# Fitting a minibinder to a tetratricopeptide repeat protein

A tyrosine, offering both a broad ring and a hydrogen-bonding hydroxyl, sits amid the helices of this site. It belongs to our target, a tetratricopeptide repeat-containing protein from Bacillaceae. Every structure and binding outcome here is computed rather than measured, and may be mistaken.

Target: MDYIREQIQTLGQYTYFDEQEFLREKVHDREFLQQLMTQVRRELMKTDEDDKRCFLYGTLGNLYRLNEEPEQAIEYLKKGLELADPNSTREVVIMIRLGEAYKYNQQHQKALDQFDLAVLKCLEYEPAYLDFAYQHKGKCLMEMRLYSEAMEAFQGAHAVRKGKKDGELLQSTEHAIEFLKKLNE

Starting binder: MKKKKFREKIREITKEAKKHFSGKELIEVLKKFKKFKDAYYDKKKKKKKKKNEREPDVPFDDYFDDDFSEEFLISILEQLLKELEKKK

That tyrosine is the target's Y129. The 88-residue binder meets the target with helix 2, helix 3 and the long loop between them. Swaps always refer to the binder, and each mutant is made from and compared with the reference, the best design so far.

## The loop and its flanking helices

Q: What does R54N+S75A do, in the loop and helix 3?

A: It is predicted to bind better and becomes the reference. R54 only grazed the target's R5, and N54 makes no lasting contact. A75, like the serine, brushes the target's A159 and V160. The binder repositions, bringing its F68 against the target's K164. Removing a positive charge near R5 may help, but neither swap is tested alone.

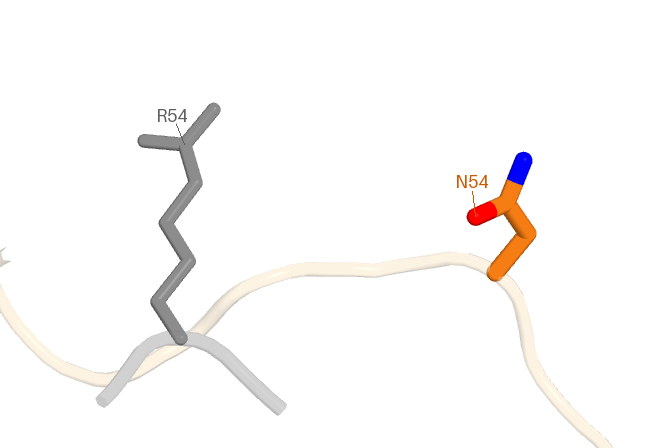
R54N, with the old binder overlaid on the new pose and no target residue near enough to draw; close-ups show old side chains gray, new ones orange and target residues blue. Each close-up shows one of several predicted models, with close polar atoms joined by dashes; the description keeps to bonds found in a majority of the models.

Q: How does F36H+D65P+L80M fare, spanning helix 2, the loop and helix 3?

A: This mutant scores above the reference and replaces it. H36 keeps the phenylalanine's contact with the target's Y125 and P127 and adds a hydrogen bond to the backbone of L123, which M80 touches as the leucine did. D65 sat near the target's like-charged D166, whereas P65 rests against K164. The added bond and relieved repulsion are both plausible gains.

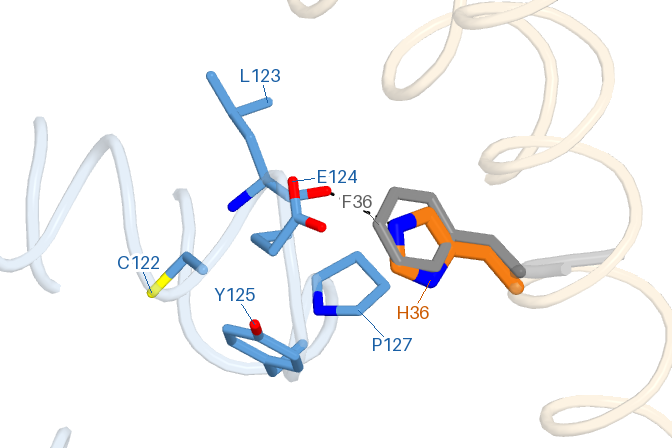
F36H beside the target's L123, E124, Y125 and P127.

Q: What happens with D57Y+D61G in the loop?

A: It is predicted to bind far worse, and cannot be placed reliably. D57 lay unfavorably near the target's E100, but D61 touched the target's T89 and formed a salt bridge with R90. Losing that bridge or crowding in a tyrosine could outweigh any relief.

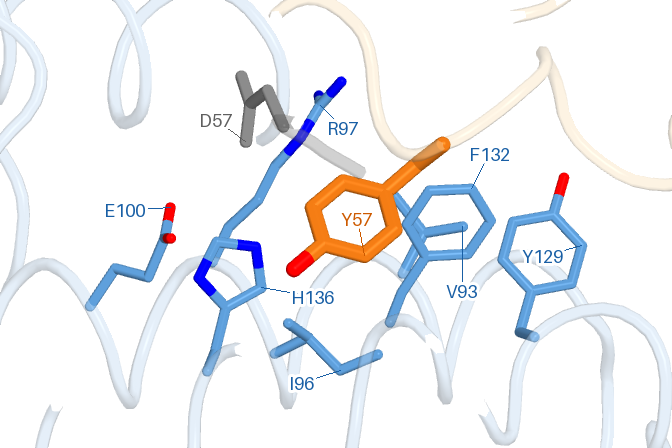
D57Y overlaid on the reference pose, near the target's R97, E100 and H136.

## Helix 3 and nearby loop contacts

Q: Where does K51R+F72M, in the loop and helix 3, leave the design?

A: It scores about level with the reference, which stays. K51 skimmed the target's D166, while R51 forms salt bridges with D166 and E168. M72 keeps most of the phenylalanine's nonpolar contacts but loses the target's P127, and the binder's I76 leaves the target's L130 and V160. Gains and losses may cancel.

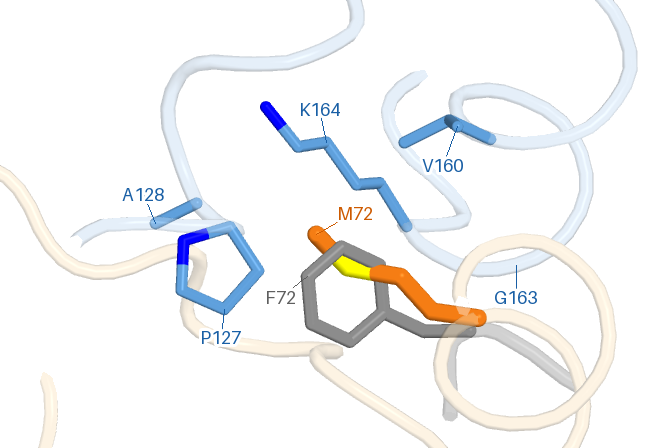
F72M among the target's P127, A128, V160, G163 and K164.

Q: What about D61Y+Q79M, also in the loop and helix 3?

A: The result scores far below the reference. Y61 gives up the bridge to the target's R90 and lies against F132 instead. M79 still touches the target's L130 and Y134 but cannot make glutamine's hydrogen bond to Y134. The binder moves, and its F60 and Y63 lose contacts with the target's Y129. Nonpolar contact seems a poor substitute for these polar pairings.

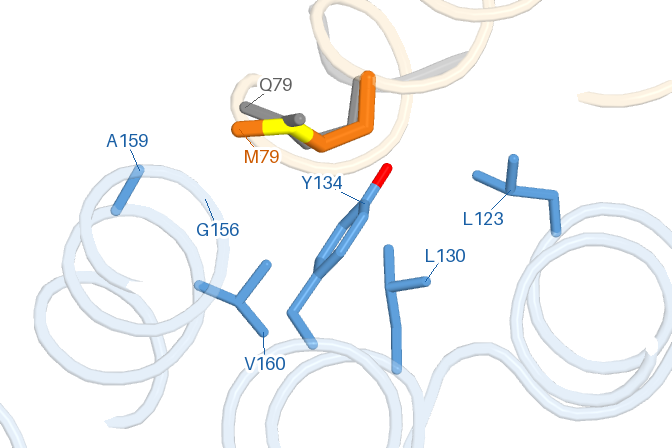
Q79M near the target's L130, Y134 and G156.

Q: How does the aromatic trio H36Y+D62W+Q79W compare?

A: Predicted binding is far worse, with no dependable placement. Helix residues H36 and Q79 hydrogen-bonded to the target's L123 and Y134 respectively, while loop residue D62 only brushed Y129. Larger rings may disrupt those bonds or simply not fit.

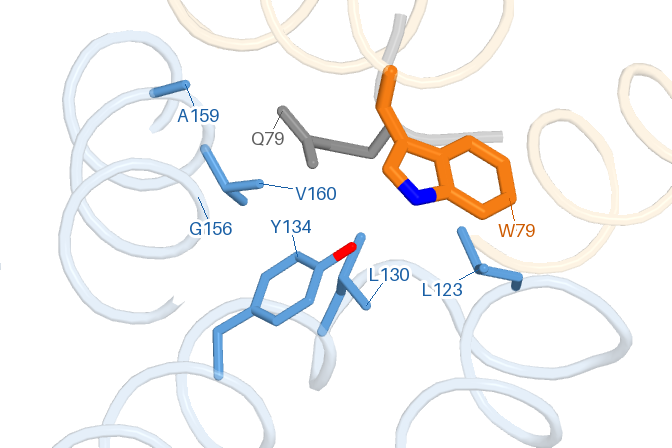
Q79W overlaid on the reference pose, near the target's L123, L130 and Y134.

## The middle of the loop

Q: What comes of E55S+D57G in the loop?

A: The mutant is predicted to bind better, and both swaps enter the reference. E55 hovered by the target's E168 and L169, whereas S55 hydrogen-bonds to R97. G57 sheds the charge near the target's E100, and its backbone bonds to H136. The binder's Y40 also settles against the target's P127 and A128. Small, neutral residues probably let the loop sit closer.

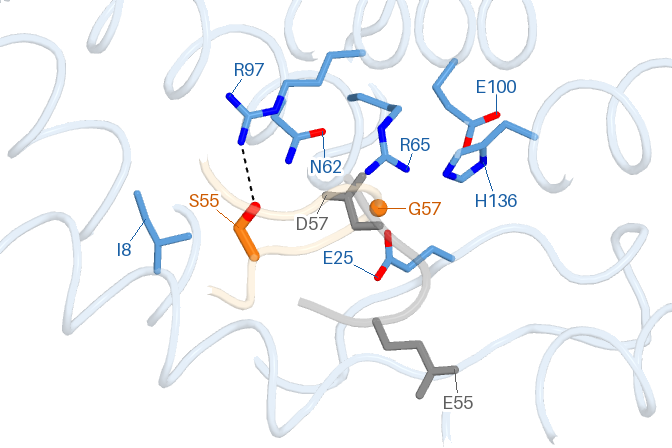
D57G and E55S near the target's R97, E100 and H136.

Q: What is the effect of Y63F+A75V, in the loop and helix 3?

A: It scores far below the reference. Y63 lay among the target's A128, Y129, F132 and K164, hydrogen-bonding to K164 and, through its own backbone, to Y129. F63 merely grazes Y129. V75 keeps the alanine's partners, the target's A159 and V160, but the binder shifts and its Y40 comes away. The missing hydroxyl is a suspect, as is valine's added bulk.

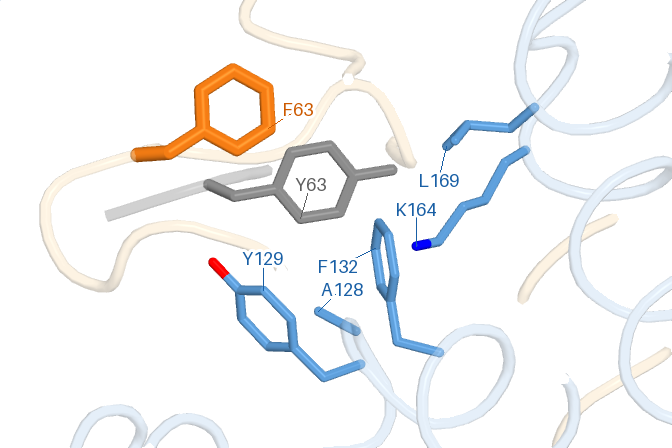
Y63F beside the target's Y129, F132 and K164.

Q: How does the loop take P59L+D62Q?

A: The mutant is predicted to bind far worse, and its position is uncertain. P59 nestled against the target's Y129 and F132, and in this reference D62 forms a salt bridge with the target's R5. Leucine lacks proline's backbone restraint, and glutamine lacks the charge.

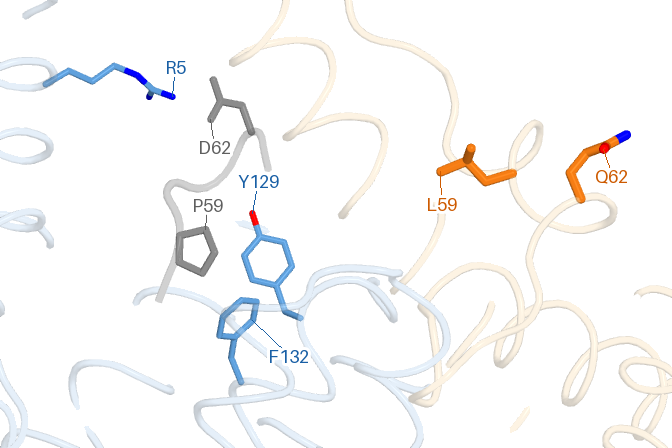
P59L and D62Q overlaid on the reference pose, by the target's R5, Y129 and F132.

Q: And D62Q+F72T, with one swap in helix 3?

A: This one scores below the reference. Q62 trades the bridge to the target's R5 for faint contact with I8 and Q9. T72 hydrogen-bonds to the backbone of the target's G163 but abandons the ring's contacts with P127, V160 and K164. The binder moves, and its Y40 detaches. A small polar group probably covers this patch poorly.

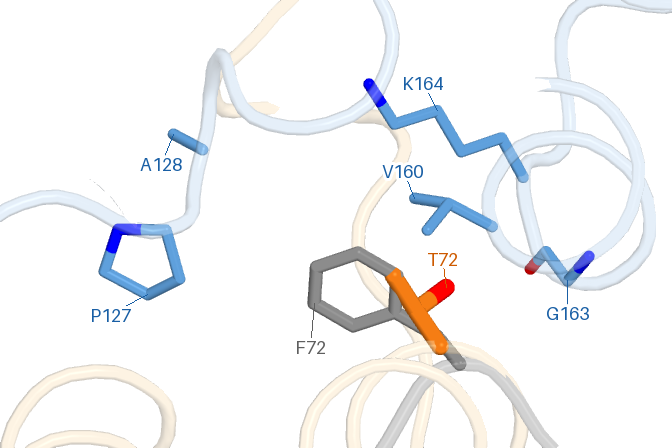
F72T near the target's P127, V160, G163 and K164.

Q: What does P59L+D62Q+D67N give, all within the loop?

A: It falls far below the reference in score, with no trustworthy placement. D67 only skirted the target's G163, K164 and K165. Neutralizing it does not make up for changing P59 and D62.

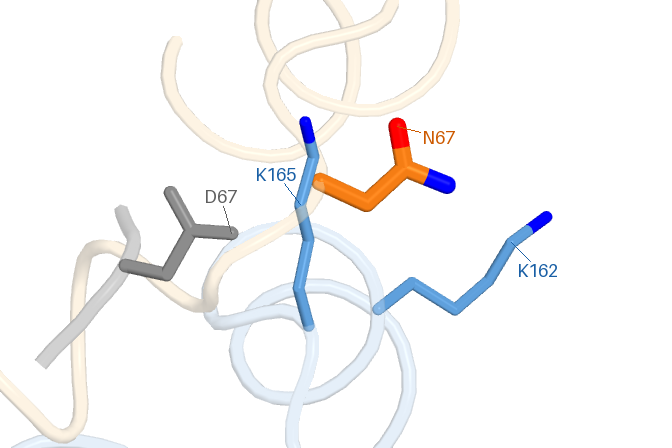
D67N overlaid on the reference pose, near the target's K162 and K165.

Q: What if the set is K32T+P59L+D62Q, reaching into helix 2?

A: Again the mutant is predicted to bind far worse and cannot be placed with confidence. Threonine cannot reproduce K32's salt bridge to the target's E124, but the loop pair already fares this badly without it, so its own cost is unknown.

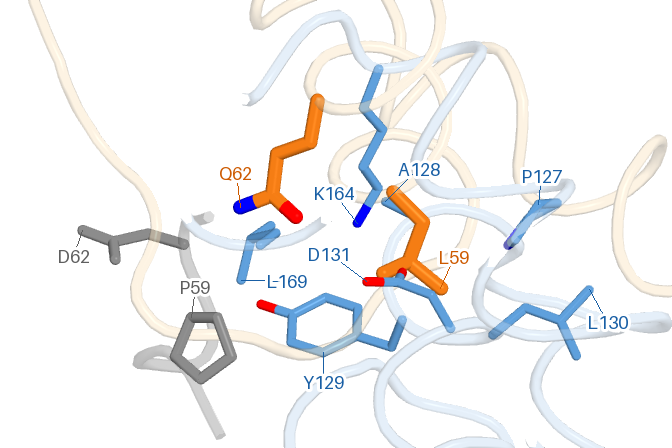
P59L and D62Q overlaid on the reference pose, with the target's A128, Y129 and K164.

Q: How about L26I+P59L+F64P, in helix 2 and the loop?

A: Its score is far below the reference's. Position 26 stays clear of the target. L59 leaves the target's Y129 and F132 for N62, while P64 touches Y129 where the phenylalanine had no lasting partner. The binder shifts and its Y40 lets go. P59L now appears in a loss with the binder's D62 intact, which suggests that the proline matters.

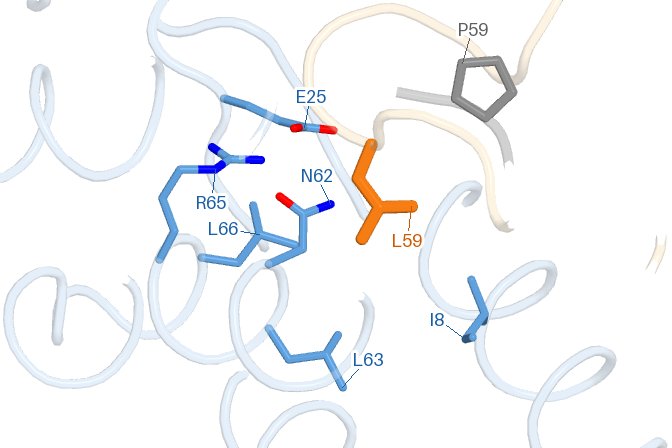
P59L, with the old binder overlaid on the new pose, near the target's N62, R65 and L66.

## Around the rim of the interface

Q: What does helix 3 make of E71N+Q79D?

A: Binding is predicted to be far worse, and no reliable arrangement emerges. E71 hardly reached the target's G163, whereas Q79 lay against L130 and bonded to Y134. Aspartate is shorter and charged. Together with the methionine and tryptophan mutants, this suggests that glutamine's size and neutral amide suit the spot.

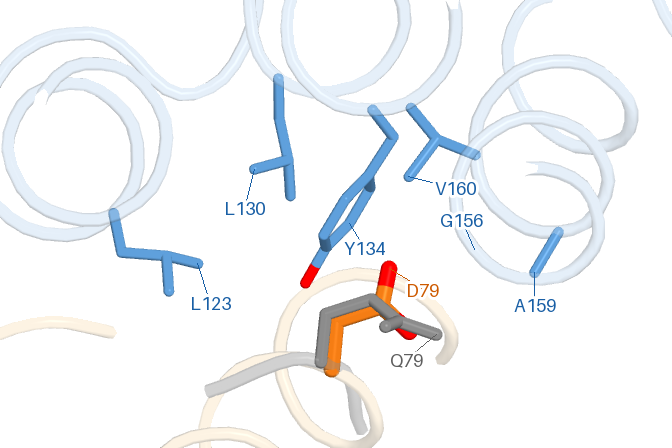
Q79D overlaid on the reference pose, near the target's L130 and Y134.

Q: Where does the loop pair P56M+Y63Q land?

A: It scores below the reference. P56 touched the target's L66 and bonded through its backbone to the target's N62, but M56 holds nothing. Q63 leaves the tyrosine's place by the target's Y129 and only brushes Q9. The binder shifts, freeing its Y40. Both rings may help seat the loop.

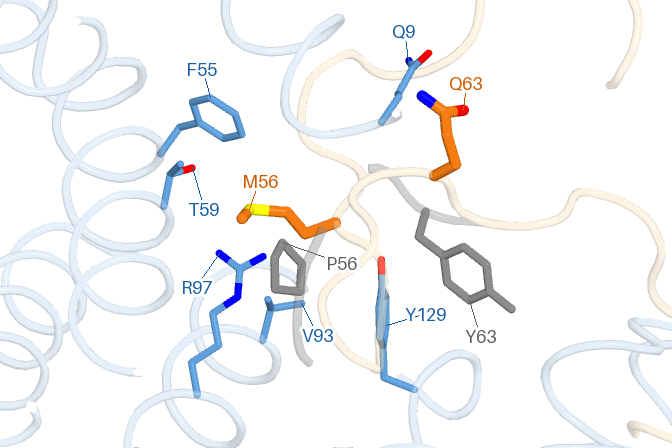
P56M and Y63Q, with the old binder overlaid on the new pose, near the target's Q9, F55 and Y129.

Q: What follows from K32G+D62E, in helix 2 and the loop?

A: The mutant is predicted to bind far worse. G32 loses the bridge to the target's E124, and glycine tends to loosen helices. E62 keeps its charge yet misses the target's R5, only grazing Y129. The binder's S55 and P56 also lose their contacts. Side-chain length may matter at position 62, though the swaps cannot be separated.

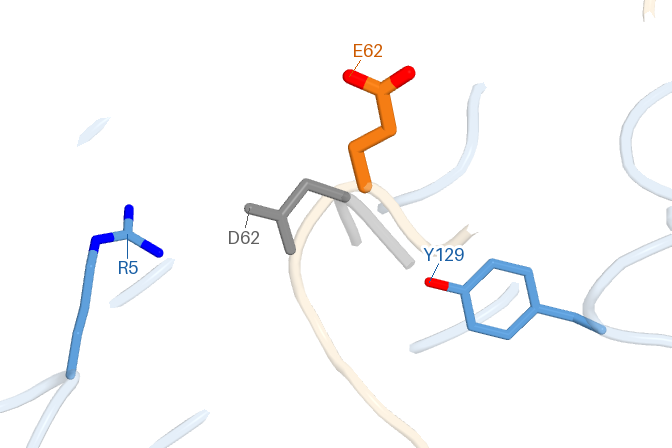
D62E beside the target's R5 and Y129.

Q: What does P56K+K87F do, in the loop and helix 3?

A: It scores far below the reference, with no credible placement. K87 had only glancing contact with the target's L120, while P56 engaged the target's N62 and L66. As with methionine, a flexible chain at position 56 may unsettle the loop.

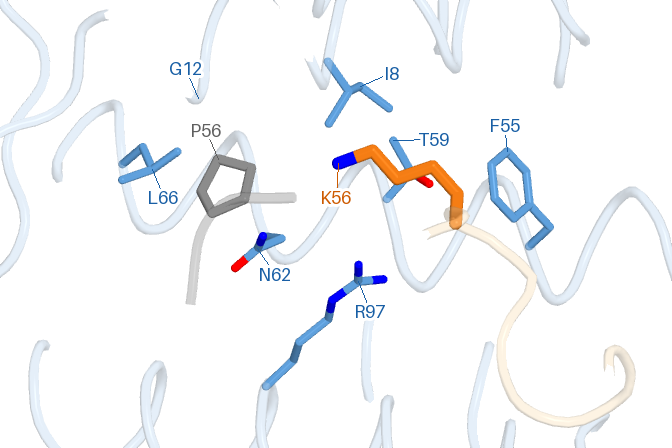
P56K overlaid on the reference pose, near the target's N62, L66 and R97.

## What this target wants

The best design carries F36H+R54N+E55S+D57G+D65P+S75A+L80M. It is predicted to bind far better than the start, with a confidently modelled interface.

Final binder: MKKKKFREKIREITKEAKKHFSGKELIEVLKKFKKHKDAYYDKKKKKKKKKNENSPGVPFDDYFPDDFSEEFLIAILEQMLKELEKKK

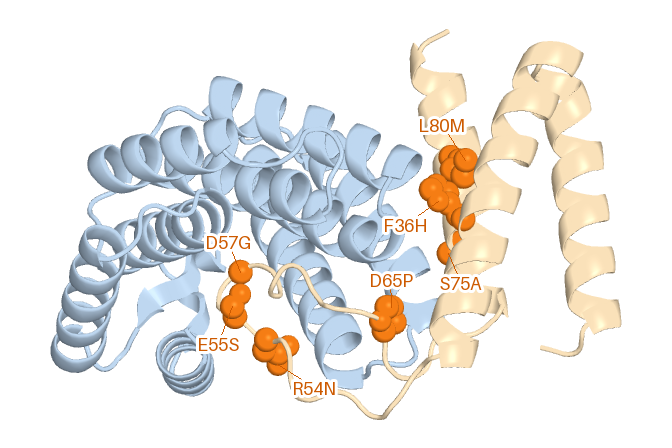
The final complex, target pale blue and binder pale orange, with side chains that differ from the start as orange spheres.

Since the swaps came in groups, preferences at single positions are inferences. The predictions favor a loop that surrounds the target's Y129 and F132 with the binder's V58, P59 and Y63, while its F60 reaches the target's I8 and F55. They favor prolines at binder positions 56, 59 and 65, small neutral residues at 55 and 57, and aspartates at 61 and 62 facing the target's R90 and R5.

On helix 2, they favor K32 opposite the target's E124, with H36 and Y40 offering rings that also hydrogen-bond. Helix 3 does best with a large nonpolar residue at 72, alanine at 75 and glutamine at 79, bonded to the target's Y134.

The predictions disfavor acidic groups near the target's E100 and D166, removing the loop's prolines or the hydroxyl of Y63, and trading established salt bridges or hydrogen bonds for bulk.